Designing a minibinder against an anti-sigma factor antagonist

The target is an anti-sigma factor antagonist from Pseudonocardiaceae.

Target sequence: MDRPGVIRPANDRPRASRLSVDTREVDGAVVVEVTGEVDLDTAPRLREAIAVALAETAGGRCVLDLTTVGHLDSAGLTALVDATREAAAQQARLRIVVDANRPVIRPIEITGLNQVLHLYESVDEALDESATS

Starting binder: GRDRLDFRPTPEELPEFYRFLRNFFGDPANSPGMAELVLEFARDQYEPDVFREIERIHNEARAAQ

In silico complex, binder last:
């Protein structure tokens, strides 16, 4: 249950039941907690949530917490890489928390995209790292 | 952060592994640049026979587009 303090875009109608996004602020950072499945149908909602979070970060830390994602396919990977590049274009770093979450780690390992994505074992680890240029 | 990679599919994992990459390279959301980047990573990461199959999968997806 990831209900506390949720502010969500209203335009991601009925399909949201397979993906839940909860955004919160912690110590000047924005943390986007994602639960459920990221695939072709839900990736647009994930992309929008990340874009909003990057804009809200205003040069601070933006953390994407994928520790409760149960499924990540190629559309989801594409969304993560595109968002990482968009953050870099703003001189920011999208910090992606995976921990030991095999449904997320395995697609990243297969593609070698860990070489592009900035992966962390926990939200605390991602929040401890200073902002990058 | 976690950036170390030592994944190697077992023979039993190869069908799912190739199926994932087939879906990845065939996904219209992927840019040609991202598909080529993943192929470059695969060349360095996997044994030659596995890489040749990944390359074949990539080329088939590109030809279908």
């Amino acid at each position: 249950m990831d209900r506390p303090g949720v502010i969500r875009p209203a335009n991601d109608r009925p399909r949201a039941s397979r993906l839940s996004v909860d955004t919160r602020e912690v110590d000047g950072a924005v943390v986007v907690e994602v639960t459920g499945e990221v695939d072709l149908d839900t990736a647009p909602r994930l992309r929008e949530a990340i874009a909003v979070a990057l804009a809200e970060t205003a040069g601070g830390r933006c953390v994407l917490d994928l520790t409760t994602v149960g499924h990540l396919d190629s559309a989801g990977l594409t969304a993560l890489v595109d968002a990482t590049r968009e953050a870099a274009a703003q001189q920011a770093r999208l910090r992606i928390v995976v921990d030991a979450n095999r449904p997320v780690i395995r697609p990243i390992e297969i593609t070698g995209l860990n070489q592009v994505l900035h992966l962390y074992e926990s939200v605390d680890e991602a929040l401890d790292e200073s902002a990058t240029s | 952060g976690r950036d170390r990679l030592d994944f190697r599919p077992t023979p039993e994992e190869l069908p799912e592994f190739y199926r994932f990459l087939r879906n990845f390279f065939g996904d219209p959301a992927n840019s040609p640049g991202m598909a080529e980047l993943v192929l470059e990573f695969a060349r360095d990461q996997y044994e030659p026979d596995v890489f040749r199959e990944i390359e074949r999968i990539h080329n088939e997806a590109r030809a279908a587009q």

Every structure and binding outcome here comes from computer prediction, not from measurement.

Problem: Should we expect Phe24 to Gln, in the starting binder's first helix, to boost binding?

Solution: No, expect a steep decline. Phe24 rests against the target's Ser74, Leu77 and Thr111, whereas the mutant cannot be placed with confidence. A polar amide probably cannot replace the ring's broad nonpolar surface. The start remains the running best.

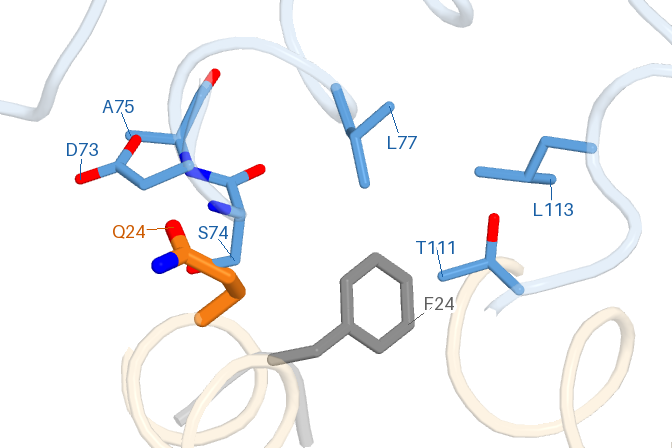
Phe24 to Gln on the earlier pose, old side chain gray and new orange, with target residues including Ser74, Leu77 and Thr111 in blue. Here and below, any dashes link polar atoms that lie close in one sampled model; the text goes by what most predictions agree on, which may be fewer bonds.

Problem: How would you characterise Val38 to Thr, in the binder's second helix?

Solution: Predicted binding is impaired. Valine meets the target's Thr111 and Leu113, but threonine keeps only Thr111, and binder Glu16 loses its salt bridge to target Arg106. The two side chains are similar in shape, so the hydroxyl's polarity is the likely cost.

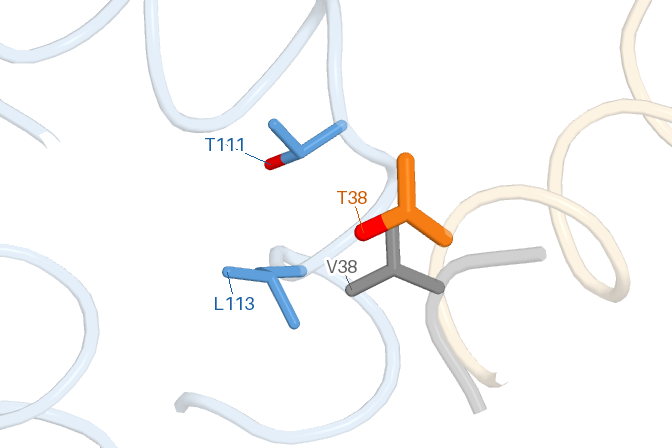
Val38 to Thr beside target Thr111 and Leu113.

Problem: Is Asn23 to Thr, in the binder's first helix, harmful or helpful?

Solution: Neither; the prediction is roughly neutral, and Asn23 stays. Neither side chain makes lasting contact with the target. Binder Gln45 and Tyr46 lose their hydrogen bonds to the backbone of target Glu109 and Ile110, which suggests those bonds are dispensable.

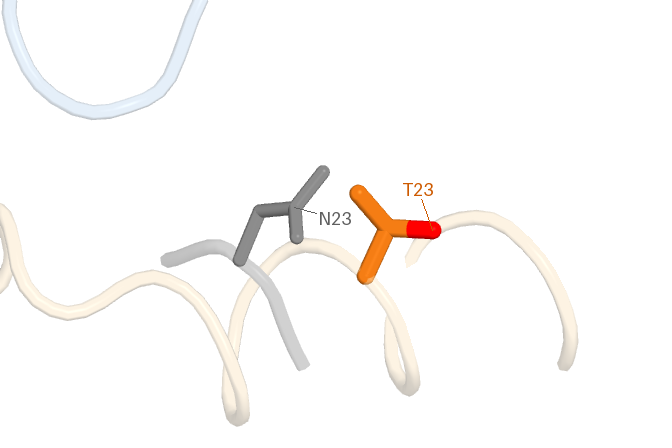
Asn23 to Thr, with no target residue near enough to draw.

Problem: Should we expect a boost from Gly1 to Leu, Asp3 to Asn and Phe7 to Arg, all in the binder's opening loop?

Solution: No, expect little change. Leu1 reaches the target's Val98, Leu119, Tyr120 and Glu121, where glycine holds nothing, and position 3 stays unengaged. Arg7 only grazes target Glu109, giving up the ring's packing against Glu109 and Ile110. A gain may offset a loss; none of these mutations is kept.

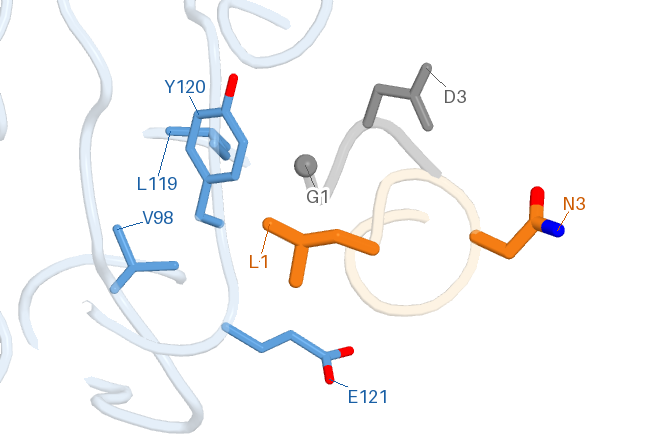
Gly1 to Leu and Asp3 to Asn, with the old binder overlaid on the new pose, near target Val98, Leu119, Tyr120 and Glu121.

Problem: What follows from combining Phe7 to Val, Phe24 to Tyr and Val38 to Lys, across the binder's opening loop and both helices?

Solution: Predicted binding is severely impaired. No reliable pose emerges, so the new contacts are unknown. The original residues all lie against the target, and a charge facing its Thr111 and Leu113 could be costly, but the effects cannot be separated.

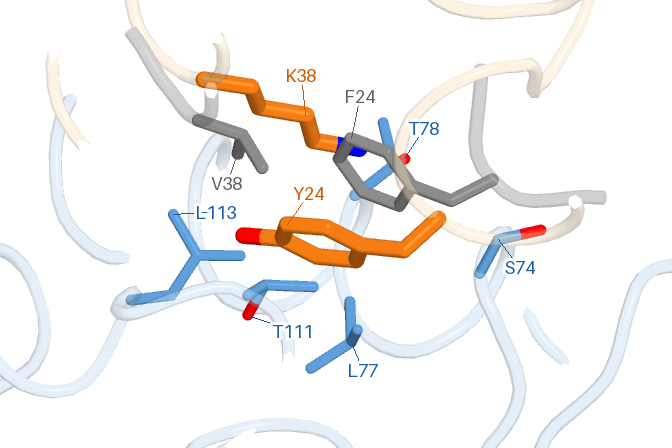
Phe24 to Tyr and Val38 to Lys on the earlier pose, with target Ser74, Leu77, Thr78, Thr111 and Leu113.

Problem: Does Leu21 to Lys, in the binder's first helix, harm or help the complex?

Solution: It is predicted to be very harmful. Leu21 sits against target Ile110, while the mutant finds no convincing placement. Burying a charged amine beside that hydrophobic side chain probably costs too much.

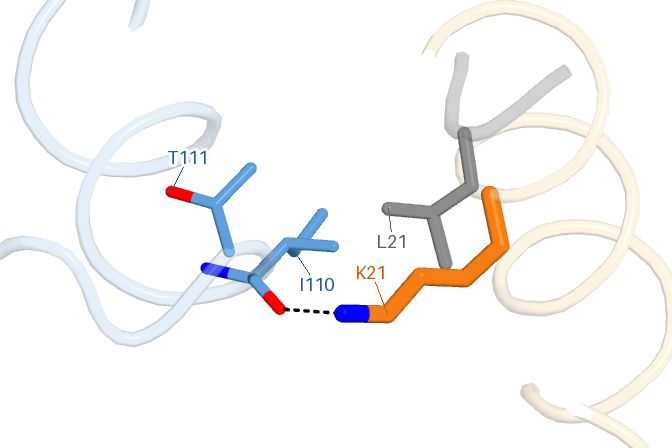
Leu21 to Lys with target Ile110 and Thr111.

Problem: Is Asn30 to Tyr, in the loop between the binder's helices, likely to boost binding?

Solution: No, expect a decline. Asparagine brushes the target's Ser74 and Thr78, and tyrosine brushes only Thr78. The ring may be too bulky here, though such faint contacts explain little. The start is still the running best.

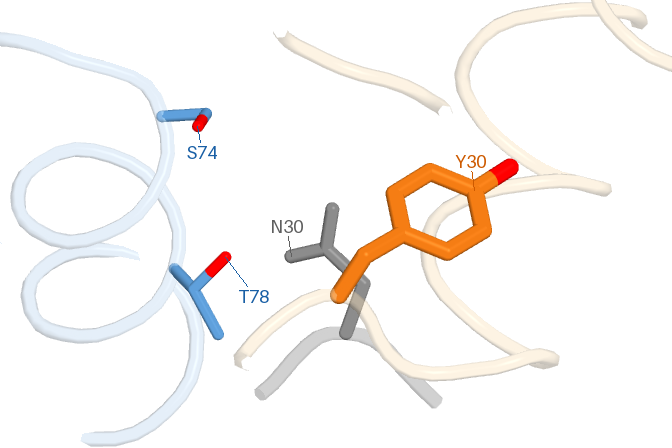
Asn30 to Tyr near target Ser74 and Thr78.

Problem: How would you describe the effect of Phe41 to Leu, in the binder's second helix?

Solution: Predicted binding improves, making this mutant the running best. Leucine keeps the contacts with target Gly112, Leu113 and Gln115, while binder Leu37 takes over target Val116. A smaller hydrophobic side chain seems to fit better, even though binder Gln45 and Tyr46 lose their hydrogen bonds to the target backbone.

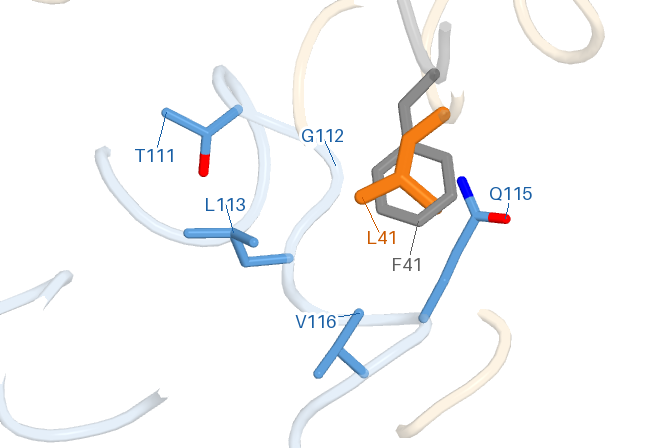
Phe41 to Leu among target Gly112, Leu113, Gln115 and Val116.

Problem: Is Asn30 to Val, in the binder's connecting loop, harmful or helpful?

Solution: Helpful, by prediction, so Val30 joins Leu41 in the running best. With Leu41 present, Asn30 forms a hydrogen bond to target Thr78; valine merely skims Ser74 and Thr78. The contacts do not explain the gain, but alongside the tyrosine result it hints that a compact nonpolar residue suits this loop.

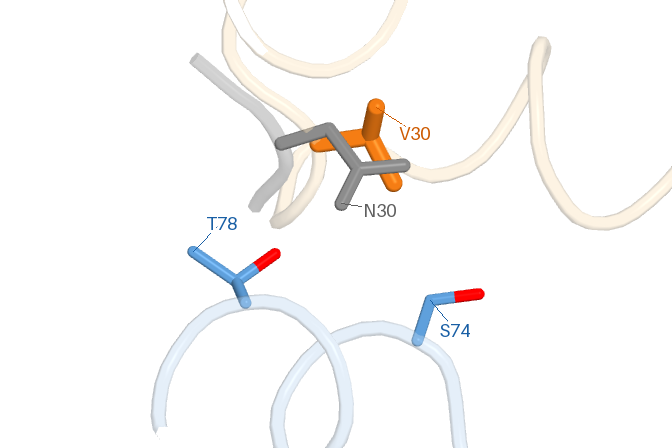
Asn30 to Val near target Ser74 and Thr78.

Problem: Should we expect Leu5 to Ser, in the binder's opening loop, to strengthen binding?

Solution: No, expect about the same, and Leu5 stays. A backbone hydrogen bond with target Asn114 gives way to a glancing contact. This position apparently contributes little in the present design.

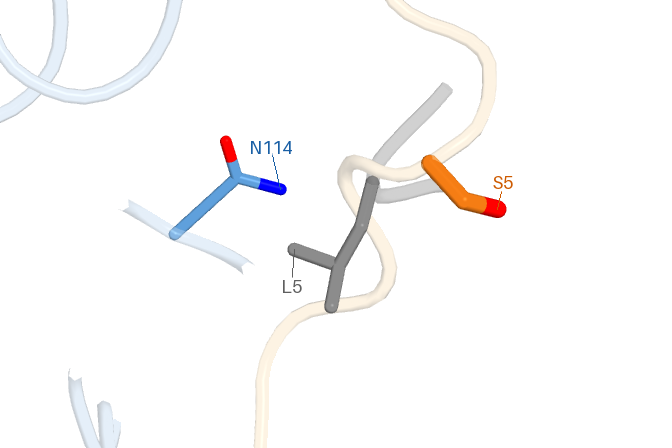
Leu5 to Ser beside target Asn114.

Problem: How would you characterise Asp27 to Glu, in the binder's connecting loop?

Solution: Modelled binding is impaired, so Asp27 stays. Both residues lie against target Ser74 and carry the same charge, leaving the contacts no help in explaining this. Perhaps the shorter side chain holds the loop more steadily.

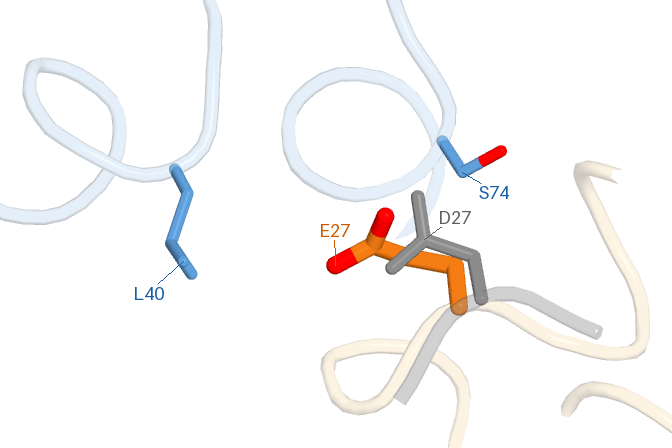
Asp27 to Glu with target Leu40 and Ser74.

Problem: Is it harmful or helpful to combine Phe7 to Lys in the binder's opening loop with Met34 to Leu and Leu41 to Gln in its second helix?

Solution: Very harmful, the prediction says. The binder shifts, and Lys7 abandons target Glu109 and Ile110. Leu34 keeps target Leu77 and Leu113 but trades Val81 for Thr78. Gln41 loses target Leu113 and only grazes its neighbours. Lost hydrophobic packing is a plausible cause, though no single mutation can be blamed.

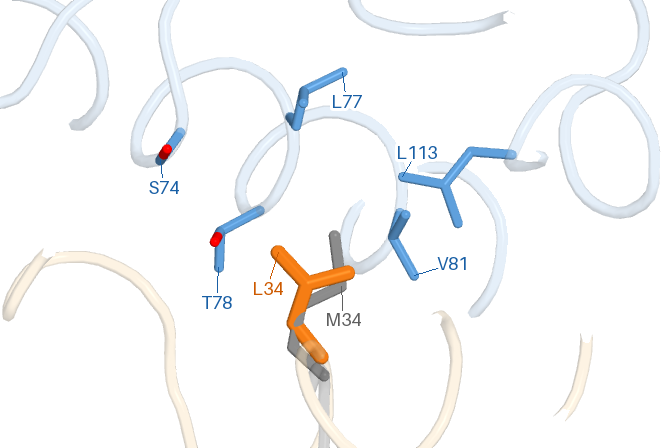
Met34 to Leu among target Leu77, Thr78, Val81 and Leu113.

Problem: Should we expect a boost from Phe7 to Val in the binder's opening loop, with Leu41 to Gly and Gln45 to Ala in its second helix?

Solution: No, expect a large decline. Val7 has no stable hold on the target. Leu41's packing and Gln45's hydrogen bond to target Gln115 both dwindle to faint contact with Gln115. All three side chains shrink, and glycine may also loosen the helix, so the damage could be shared.

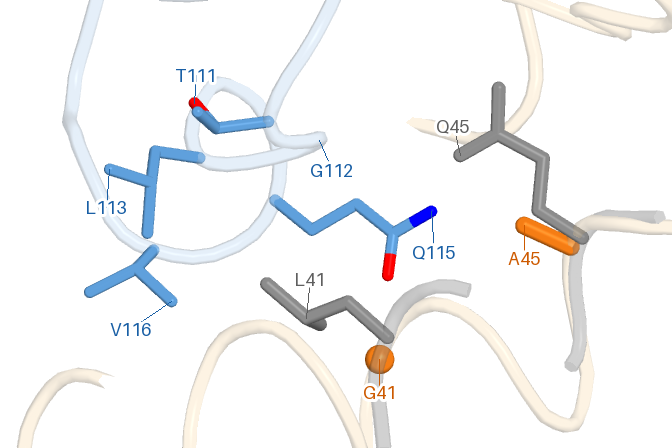
Leu41 to Gly and Gln45 to Ala, with target Gly112, Leu113, Gln115 and Val116.

Problem: What is the outcome of Phe7 to Leu alone, in the binder's opening loop?

Solution: Predicted binding is impaired, and Phe7 stays. Leucine retains target Glu109 but misses Ile110, suggesting that the ring's reach matters. Arginine also loses Ile110 in the earlier neutral mutant, where Leu1 may compensate.

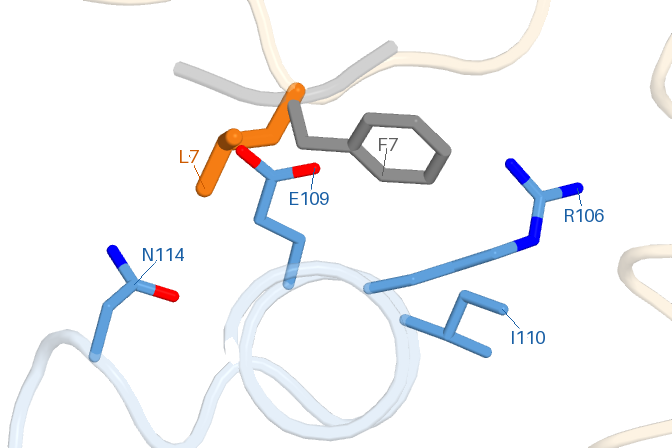
Phe7 to Leu with target Arg106, Glu109, Ile110 and Asn114.

Problem: Do Leu5 to Tyr, Leu21 to Ile and Val38 to Ser, across the binder's opening loop and both helices, harm or help?

Solution: Together they are predicted to harm, and none is kept. Tyr5 exchanges the backbone bond with target Asn114 for a light touch on Glu109. Ile21 keeps target Ile110 but loses Thr111. Ser38 replaces packing against target Thr111 and Leu113 with a hydrogen bond to Thr111's backbone. Binder Ala29, Gln45 and Tyr46 also gain hydrogen bonds, which apparently fail to repay the lost packing.

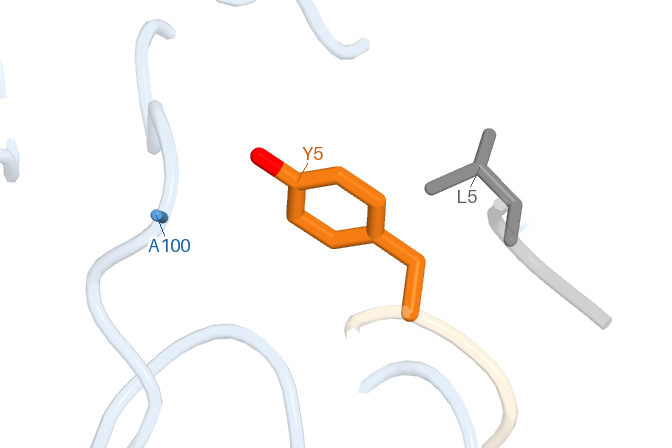
Leu5 to Tyr, with the old binder overlaid on the new pose, near target Ala100.

Problem: Should we expect stronger binding from Asp3 to Leu in the binder's opening loop, Phe17 to Val in its first helix and Asp44 to Arg in its second?

Solution: Yes, a boost is predicted, and all three enter the running best. Unlike the unengaged Asp3, Leu3 lies against target Leu119, Tyr120 and Glu121, and bonds backbone to backbone with Leu119 in a strand. Val17 keeps target Ile110, and position 44 has no lasting contact either way. Elsewhere, binder Leu5 gains target Ile105, binder Phe20 gains target Leu77, and binder Glu13 forms a salt bridge with target Arg106, while binder Leu37 and Gln45 release target Val116 and Gln115. The strand contact is an appealing explanation, but no mutant isolates it.

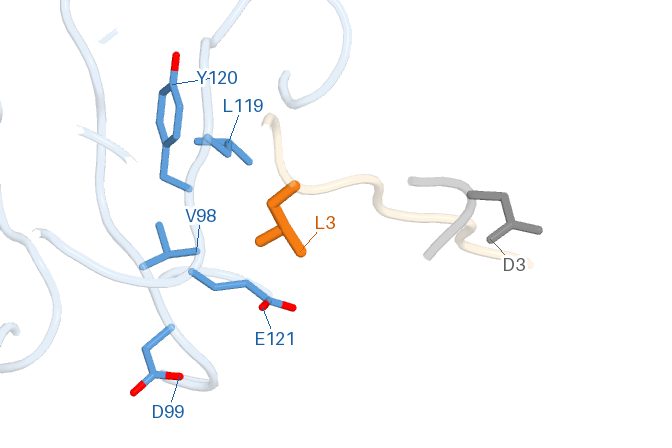
Asp3 to Leu, with the old binder overlaid on the new pose, near target Val98, Asp99, Leu119, Tyr120 and Glu121.

This mutant is the overall best, with a confidently modelled interface and far better predicted binding than the start. It carries Asp3 to Leu, Phe17 to Val, Asn30 to Val, Phe41 to Leu and Asp44 to Arg.

Final binder: GRLRLDFRPTPEELPEVYRFLRNFFGDPAVSPGMAELVLELARRQYEPDVFREIERIHNEARAAQ

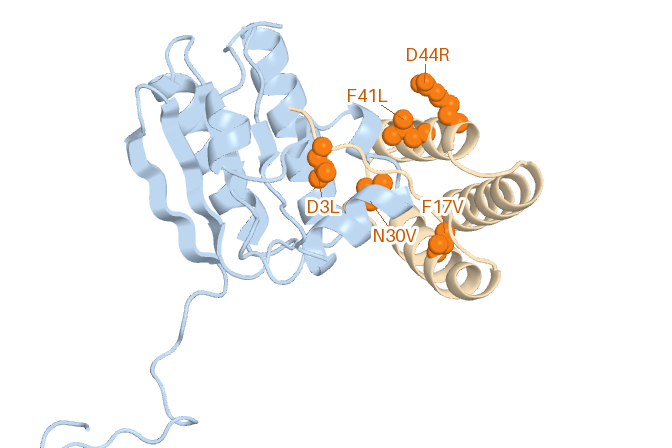
The whole final complex, target pale blue and binder pale orange, with side chains that differ from the start as orange spheres.

What, then, does this target want? The predictions favor hydrophobic cover for its Leu77, Ile110, Thr111 and Leu113. On the binder, single mutations support phenylalanine at 7 and 24, leucine at 21 and 41, and valine at 38, with Val17, Phe20, Met34 and Leu37 completing the modelled patch. The connecting loop does best with short side chains, Asp27 and Val30. At the edges, the best design sets Leu3 against the target's strand and Glu13 and Glu16 against its Arg106, though their separate worth is untested.

The predictions argue against polar or charged residues at binder positions 21, 24 and 38, a bulky ring at 30, a longer acid at 27, and giving up nonpolar packing in exchange for hydrogen bonds.